# Minibinder variants against a Pseudanabaenaceae phosphoribosyltransferase domain

An arginine on a target loop was the site's most distinctive residue, a positive charge beside a loop stretch of glutamate, valine, phenylalanine and valine. The target was a phosphoribosyltransferase domain-containing protein from Pseudanabaenaceae, and the binder was a helical miniprotein of 64 residues. Structures and changes in binding alike were computed, not measured at the bench.

Target sequence: MKVLDLFEDRYTAGLQLADLIVKAKPANPLVYGIPRGGVVVAAPIAQRLGCHLDVAIAKKIVLPTNPETALGAVTTDGYMLDMGKEYCTPSEWSHAVQNARAKADGLLNAFNPFRPHVEIADTTAILVDDGIATGATIAVIAAAMKTMPYREIWLAVPVAPLRMPSAIVSHIDKIILLERPEVFVSVSYFYRHFPEVTTAEALSYLQSANLELSAS

Starting binder: ALPEILSLVVAVLRNGPDDGKLRRVWELLEQNGMTVEDLGPNMNDAAFAEFKRIFEAFRAREGL

Here is the predicted structure of the unmutated complex.
């Protein structure tokens, strides 16, 4: 049986999301791609809206012995979501948090020189990723953004599971998605082409989107 | 393991019962200490109910 390919690739999925987002008429939009894959989806969205593209960065808190299971997530601002601190010792937790923060800071340092300088007060922040599996990074980013003077916080993803974590729902004002499959296998399952996106590729999309805006 | 199991579930739901695929689902669940109930969070209620009906009928026929 042919696996259902809902999307050709991230950029094409972003074009489809853009159609829905434009119809929803966000006030003073500012688009945030969650690196690395989310930036590729976000680029055509920002372009269609005629607004800046920025990045939103968080990293999962994991133990070295079980890196596939998220115990939480942390933002570059230090906002933290605890999902499983009780499943490890205090020393293991502290080390895992430190590692996640270091990874988030490293990624921020790579993106920071290319980020736009935009006033966030009264903007509609539109968080974009290439899909939702557990949603830990989205949840912690949304929680951090909720403390800031955004008008609204929207989430836009091409594919998501039927059941969304309550942490996402409680911090997001509007959710825009293209597909919620009957059986959610994984994010990559729904893409025909889903290559690893490098940091250099994500930076190229970020830079191009913002340069194109300035030239307009 | 879960994505592999769910891919087989998709195949069964779209193409109909296939004892080979159903046996593979059973093997993977057993190997990972899982039951069919562990698949529910990844499925809508109708899809889960249909697969569960098919899978439990298979288990009954095979004595599993």
């Amino acid at each position: 049986m042919k696996v259902l390919d809902l999307f050709e690739d991230r950029y094409t999925a972003g074009l489809q999301l853009a159609d829905l987002i434009v119809k929803a008429k966000p006030a003073n939009p500012l688009v945030y791609g969650i690196p690395r894959g989310g930036v590729v989806v976000a680029a055509p969205i920002a372009q269609r809206l005629g607004c800046h593209l920025d990045v939103a960065i968080a990293k999962k808190i994991v133990l070295p012995t079980n890196p596939e299971t998220a115990l939480g997530a942390v933002t570059t601002d230090g906002y933290m979501l605890d999902m499983g601190k009780e499943y490890c010792t205090p020393s293991e937790w502290s080390h895992a948090v430190q590692n996640a923060r270091a990874k988030a800071d490293g990624l921020l340092n790579a993106f920071n020189p290319f980020r736009p300088h935009v006033e966030i007060a009264d903007t509609t922040a539109i968080l974009v990723d290439d899909g939702i599996a557990t949603g830990a990074t989205i949840a912690v980013i949304a929680a951090a953004m909720k403390t800031m003077p955004y008008r609204e916080i929207w989430l836009a993803v091409p594919v998501a599971p039927l059941r969304m974590p309550s942490a996402i729902v409680s911090h997001i004002d509007k959710i825009i998605l293209l597909e919620r499959p009957e059986v959610f296998v994984s994010v990559s399952y729904f893409y025909r082409h889903f290559p690893e996106v490098t940091t250099a590729e994500a930076l190229s999309y970020l830079q191009s989107a913002n340069l194109e805006l300035s030239a307009s | 393991a879960l994505p592999e199991i769910l891919s087989l579930v998709v195949a069964v739901l779209r193409n109909g019962p296939d004892d080979g695929k159903l046996r593979r689902v059973w093997e993977l669940l057993e190997q990972n200490g899982m039951t069919v109930e562990d698949l529910g969070p990844n499925m809508n209620d109708a899809a889960f109910a249909e697969f569960k009906r098919i899978f439990e009928a298979f288990r009954a026929r095979e004595g599993l």

At the start, the binder's first helix laid Leu6 against target Val183 and Val185, Val10 against Val183, and Arg14 against Leu4. In a binder loop, Asn42 and Asn44 made backbone-to-backbone hydrogen bonds with target Phe184 and Glu182 respectively, while Met43 rested on Val183. Target Arg163 formed a hydrogen bond with the backbone of binder Pro41 and a salt bridge with binder Asp45.

Each variant carried one binder substitution and was compared with the incumbent, the best design up to that point.

## 1. Histidine in place of Ala47

Histidine in place of Ala47 weakened predicted affinity for the target. The alanine, in the fourth helix, had only grazed target Glu182 and Val183, and the variant could not be placed reliably. There may have been too little room for a ring. Ala47 stayed.

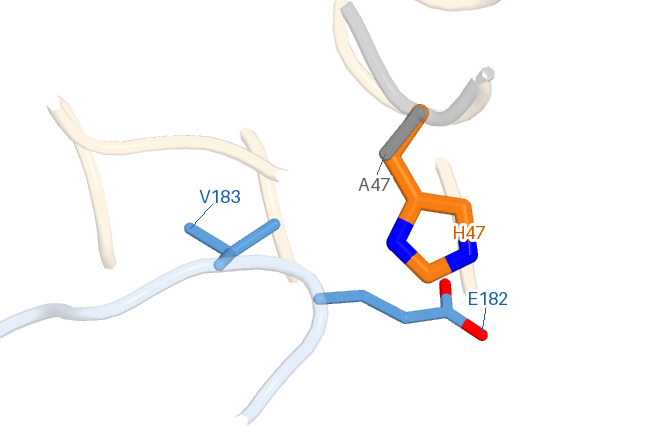
Histidine (orange) in place of binder Ala47 (gray), laid onto the incumbent's pose, with target Glu182 and Val183 in blue. Dashes in these pictures mark polar contacts in a single prediction; the text follows the consensus of the predictions, so the two can differ.

## 2. Tryptophan in place of Pro3

Tryptophan in place of Pro3 was a predicted setback. The proline, early in the first helix, had brushed target Val185. A large aromatic group could in principle bury more of that valine, but no dependable pose emerged, suggesting that the bulk was hard to accommodate. Pro3 stayed.

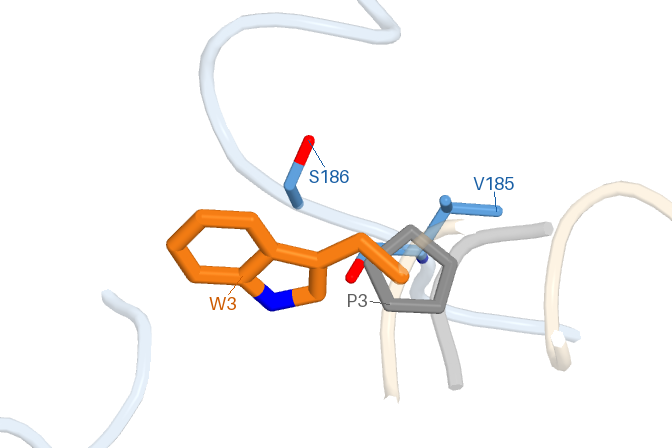
Tryptophan in place of binder Pro3, with target Val185 and Ser186.

## 3. Phenylalanine in place of Arg14

Predicted binding with phenylalanine in place of Arg14 worsened. The arginine had leaned from the first helix onto target Leu4, whereas the variant's placement was uncertain. A flexible chain with a water-friendly tip may have suited this spot better than a rigid ring. Arg14 was retained.

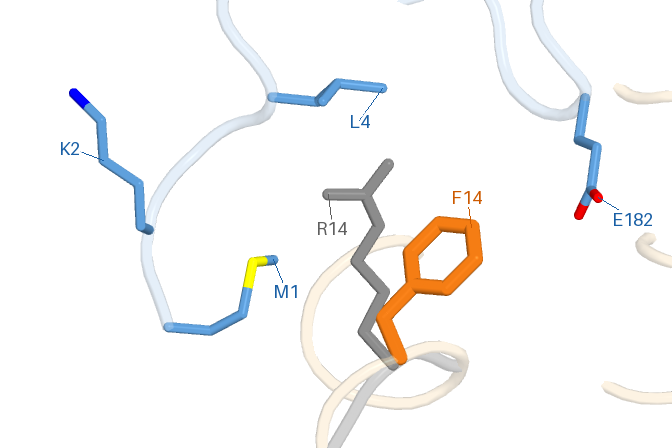
Phenylalanine in place of binder Arg14, laid onto the incumbent's pose, with target Met1, Lys2, Leu4 and Glu182.

## 4. Lysine in place of Leu6

Lysine in place of Leu6 lowered the expected affinity. The leucine had covered target Val183 and Val185, and with lysine the complex was poorly defined. Burying a charge against these valines would probably have cost hydration with little in return. The starting design remained the incumbent.

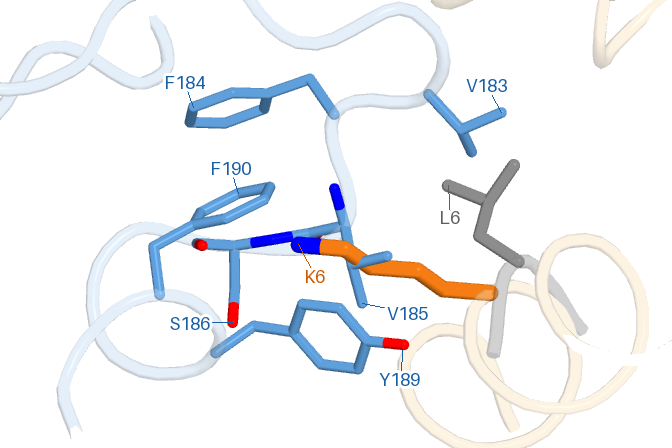
Lysine in place of binder Leu6, laid onto the incumbent's pose, with target residues including Val183, Val185 and Tyr189.

## 5. Arginine in place of Ser7

Arginine in place of Ser7 was a predicted improvement. The serine, in the first helix, had scarcely reached target Val185 and Tyr189. Arginine lay against Tyr189, on a target helix, and binder Leu13 gained contact with target Met1. Longer reach and a cation's attraction to an aromatic ring plausibly helped. This variant became the incumbent.

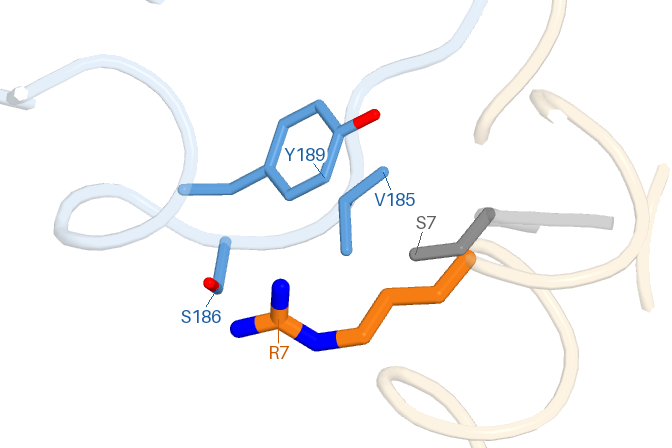
Arginine in place of binder Ser7, with target Val185, Ser186 and Tyr189.

## 6. Leucine in place of Asn44

Modelled binding with leucine in place of Asn44 worsened sharply. The loop asparagine had nestled against target Leu162 and Glu182 while bonding to the glutamate's backbone. Leucine gave no trustworthy pose. Being similar in size but nonpolar, it was probably a poor neighbour for the carboxylate, and it was dropped.

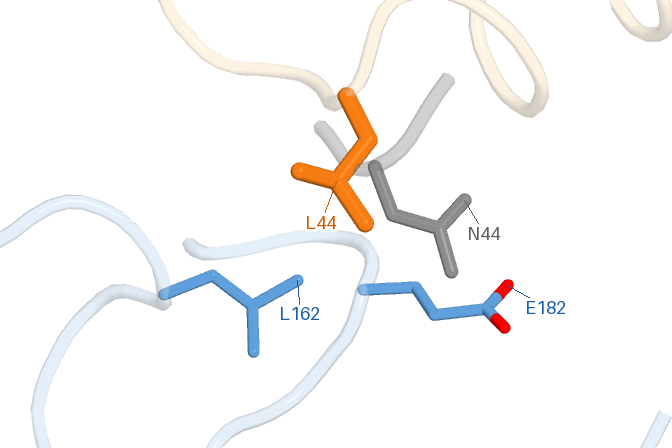
Leucine in place of binder Asn44, with target Leu162 and Glu182.

## 7. Serine in place of Asn44

Serine in place of Asn44 improved predicted affinity. It preserved the backbone bond and close contact with target Glu182 and added a hydrogen bond to that residue's side chain. Contact with target Leu162 lapsed, as did the bond from binder Asn42's side chain to the target Phe184 backbone. Pairing a small hydroxyl with the carboxylate apparently outweighed those losses, and Ser44 was carried forward alongside Arg7.

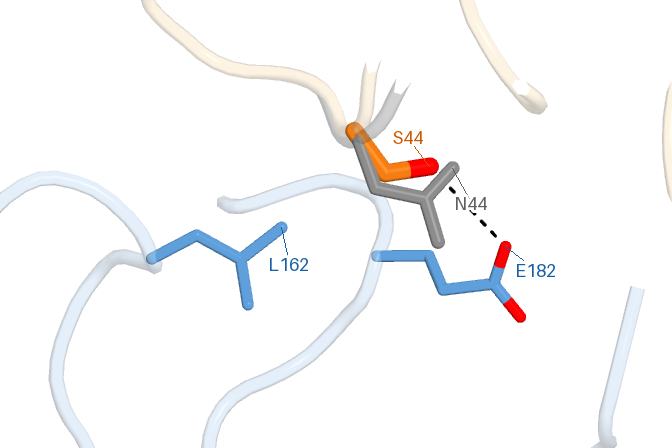
Serine in place of binder Asn44, with target Leu162 and Glu182.

## 8. Valine in place of Leu6

Valine in place of Leu6 was a large predicted setback. Where leucine had spanned target Val183 and Val185, valine left the binder without a reliable placement. Hydrophobicity alone seemed insufficient, perhaps because valine is shorter and less comfortable in a helix. Leu6 stayed.

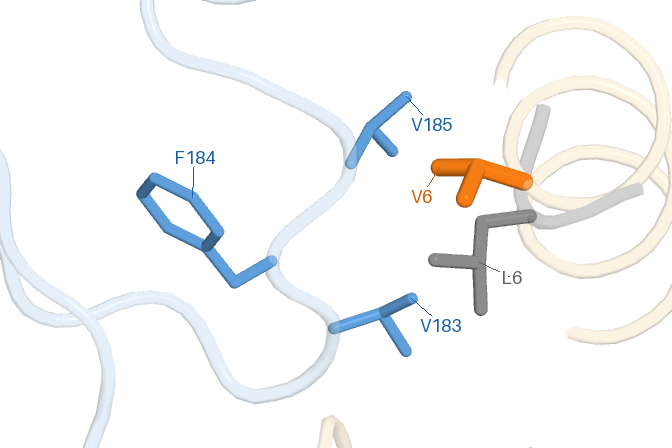
Valine in place of binder Leu6, laid onto the incumbent's pose, with target Val183, Phe184 and Val185.

## 9. Lysine in place of Glu50

Computed binding with lysine in place of Glu50 worsened. Neither residue at this fourth-helix position touched the target consistently, so the contacts did not explain the result. The charge reversal may have acted at a distance or within the binder. Glu50 was kept.

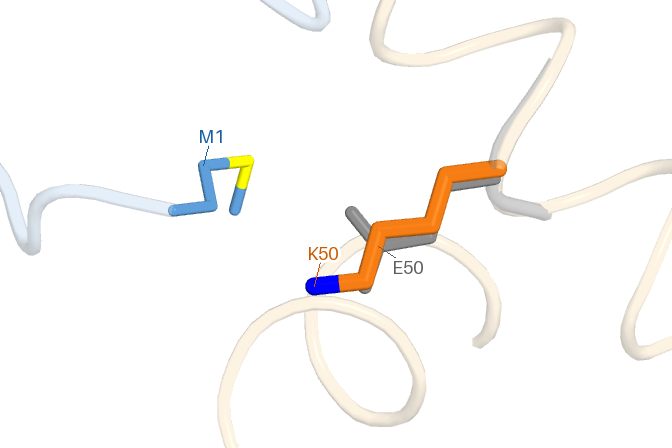
Lysine in place of binder Glu50, with target Met1.

## 10. Methionine in place of Arg7

Methionine in place of Arg7 weakened predicted affinity. It still met target Tyr189, while binder Arg14 regained target Leu4 and binder Asn42 recovered its side-chain bond to target Phe184. However, binder Leu13 lost target Met1, and the incumbent's hydrogen bond from the Gly40 backbone to target Arg163 disappeared. Reaching the tyrosine was apparently not enough, and arginine's charge or its effect on the binder's seating may have mattered. Arg7 stayed.

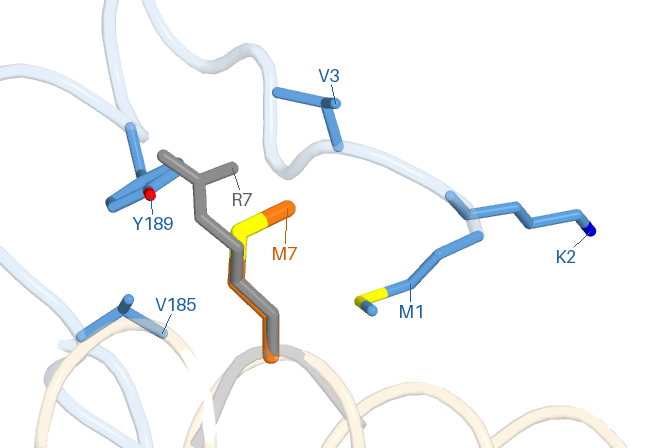
Methionine in place of binder Arg7, with target residues including Met1, Val185 and Tyr189.

## 11. Phenylalanine in place of Leu6

Phenylalanine in place of Leu6 was a major setback in the predictions. The ring still lay on target Val183 and Val185, but binder Val10 lost a contact it had with target Met1, and binder Gly40 lost its bond to target Arg163. The extra bulk may have shifted the binder away from these partners. Leucine was again retained.

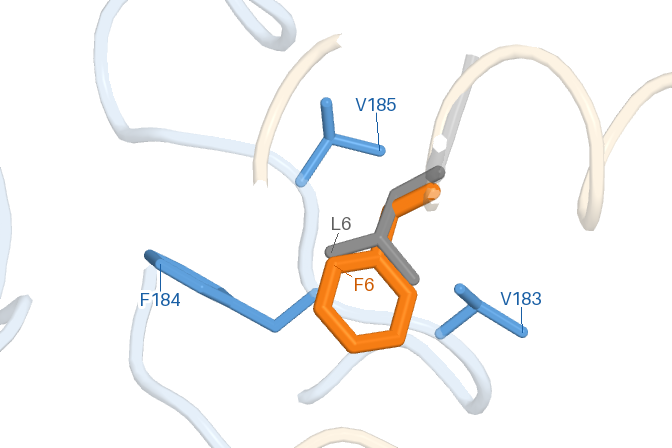
Phenylalanine in place of binder Leu6, with target Val183, Phe184 and Val185.

## 12. Serine in place of Pro3

Predicted binding with serine in place of Pro3 held roughly steady. Serine skimmed target Val185, as proline had, and also Ser186. Such light contact suggested a peripheral position that accepted a small replacement more readily than tryptophan. With no clear gain, the incumbent kept its proline.

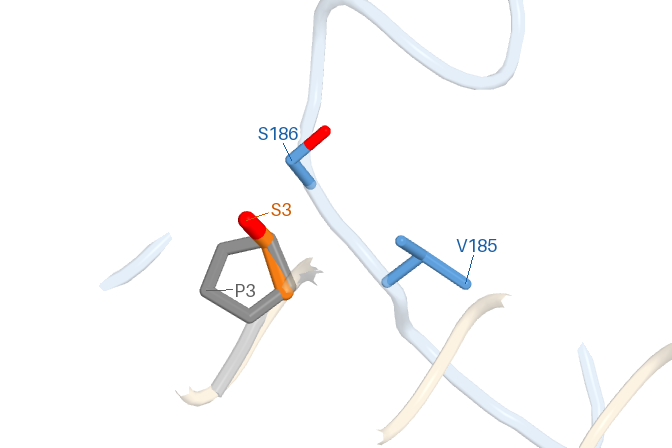
Serine in place of binder Pro3, with target Val185 and Ser186.

## 13. Serine in place of Ala1

Serine in place of Ala1 left the expected affinity about as it was. Neither residue at the binder's amino terminus made lasting contact with the target, so the added hydroxyl probably met only water. The substitution was not carried forward.

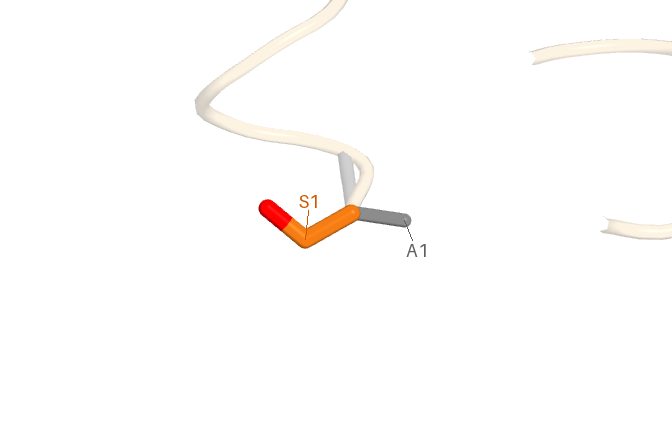
Serine in place of binder Ala1, with no target residue near enough to be drawn.

## 14. Arginine in place of Val10

Arginine in place of Val10 was a severe predicted setback. The valine had sat against target Met1 and Val183, one helical turn beyond binder Leu6, and the variant had no well-defined pose. A long, charged side chain probably fitted neither the space nor its nonpolar lining. Val10 stayed.

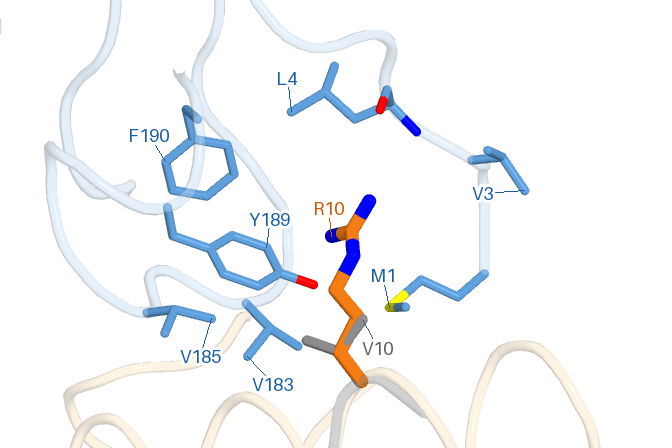
Arginine in place of binder Val10, laid onto the incumbent's pose, with target residues including Met1, Val3 and Val183.

## 15. Phenylalanine in place of Asn42

Modelled binding with phenylalanine in place of Asn42 worsened greatly. The loop's backbone bond with target Phe184 survived, but binder Leu6 came away from target Val183. The ring may have altered how the loop and first helix sat together on the target. The variant was set aside.

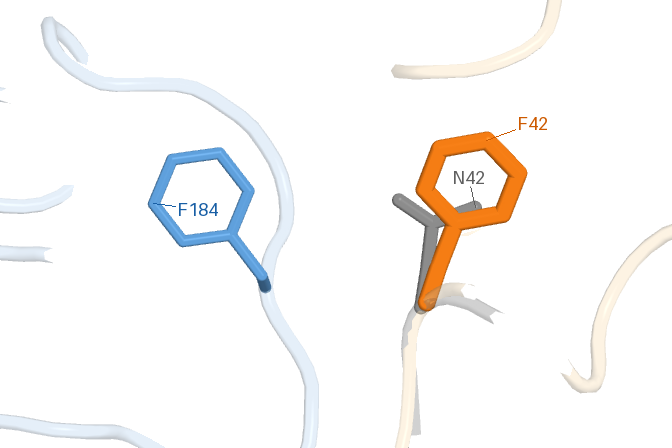
Phenylalanine in place of binder Asn42, with target Phe184.

## 16. Methionine in place of Asn42

Methionine in place of Asn42 reduced predicted affinity. It kept the backbone bond and added side-chain contact with target Phe184, but binder Ser44 lost its side-chain hydrogen bond to target Glu182. Both larger, nonpolar replacements thus cost a contact elsewhere, suggesting that compact, polar asparagine better preserved the loop's fit. Asn42 stayed.

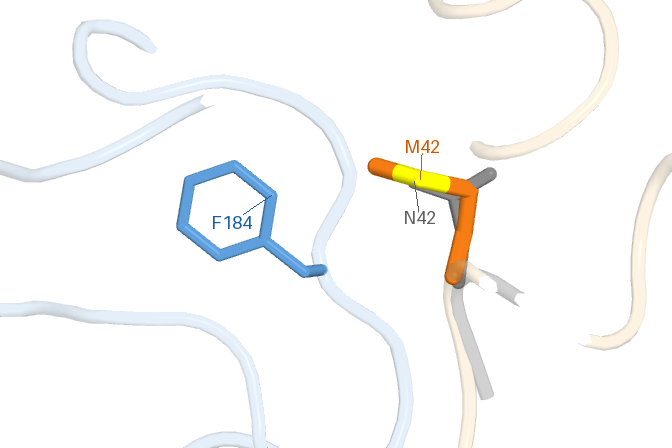
Methionine in place of binder Asn42, with target Phe184.

## 17. Tryptophan in place of Leu13

Tryptophan in place of Leu13 was a large computed setback. Like leucine, it reached from the first helix to target Met1, but binder Val10 lost its own contact with that methionine. The broad indole may have disturbed an arrangement in which both positions shared it. Leu13 was retained.

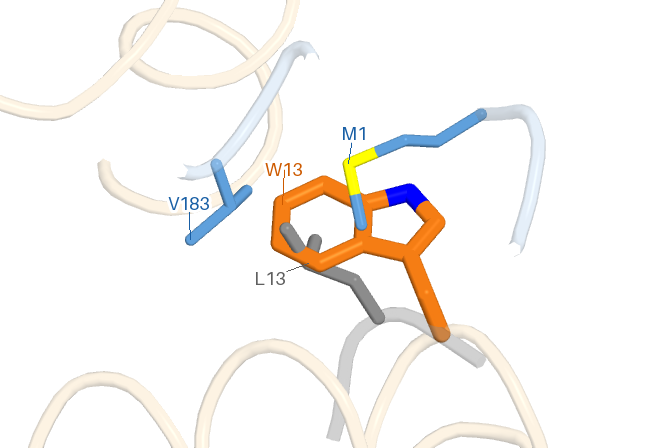
Tryptophan in place of binder Leu13, with target Met1 and Val183.

## 18. Tyrosine in place of Gly40

Predicted binding with tyrosine in place of Gly40 improved. The glycine, in the third helix, had engaged target Arg163 through its backbone alone. Tyrosine kept that bond, added another hydrogen bond and lay against the arginine. An aromatic ring bearing a hydroxyl suits a guanidinium group, which plausibly explained the gain. This variant became the incumbent.

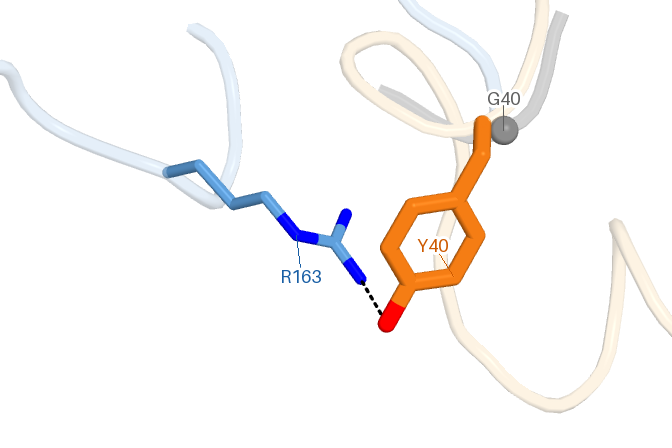
Tyrosine in place of binder Gly40, with target Arg163.

## The best design and what the target favored

The best design of the series combined Arg7, Tyr40 and Ser44. Its predicted binding was far better than that of the start, and its interface was modelled with confidence.

Final binder: ALPEILRLVVAVLRNGPDDGKLRRVWELLEQNGMTVEDLYPNMSDAAFAEFKRIFEAFRAREGL

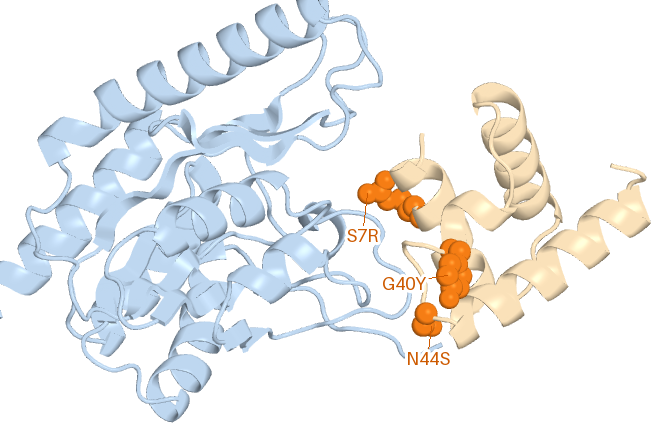
The whole final complex, with the target pale blue, the binder pale orange and the side chains that differ from the start as orange spheres.

On the binder's first helix, the predictions favored aliphatic side chains of fitting size: Leu6 on target Val183 and Val185, Val10 on target Met1 and Val183, and Leu13 on target Met1. Leucine at position 6 outranked charged, shorter and aromatic alternatives. Beside this face, Arg7 suited target Tyr189 better than serine or methionine did.

Along binder positions 40 to 45, the predictions favored backbone pairing supported by polar side chains, with asparagine at 42 opposite target Phe184 and serine at 44 bonding to target Glu182. Target Arg163 was best served by a tyrosine at 40. It also engaged the binder's Met43 backbone and Asp45 carboxylate, though neither position was varied.

The predictions disfavored positive charge at binder positions 6, 10 and 50, the bulky nonpolar residues tried at 42 and 44, and the aromatic rings tried at 3, 6, 13, 14 and 47. Larger side chains were favored only at 7 and 40, where a very small residue gave way to one that paired arginine with tyrosine across the interface.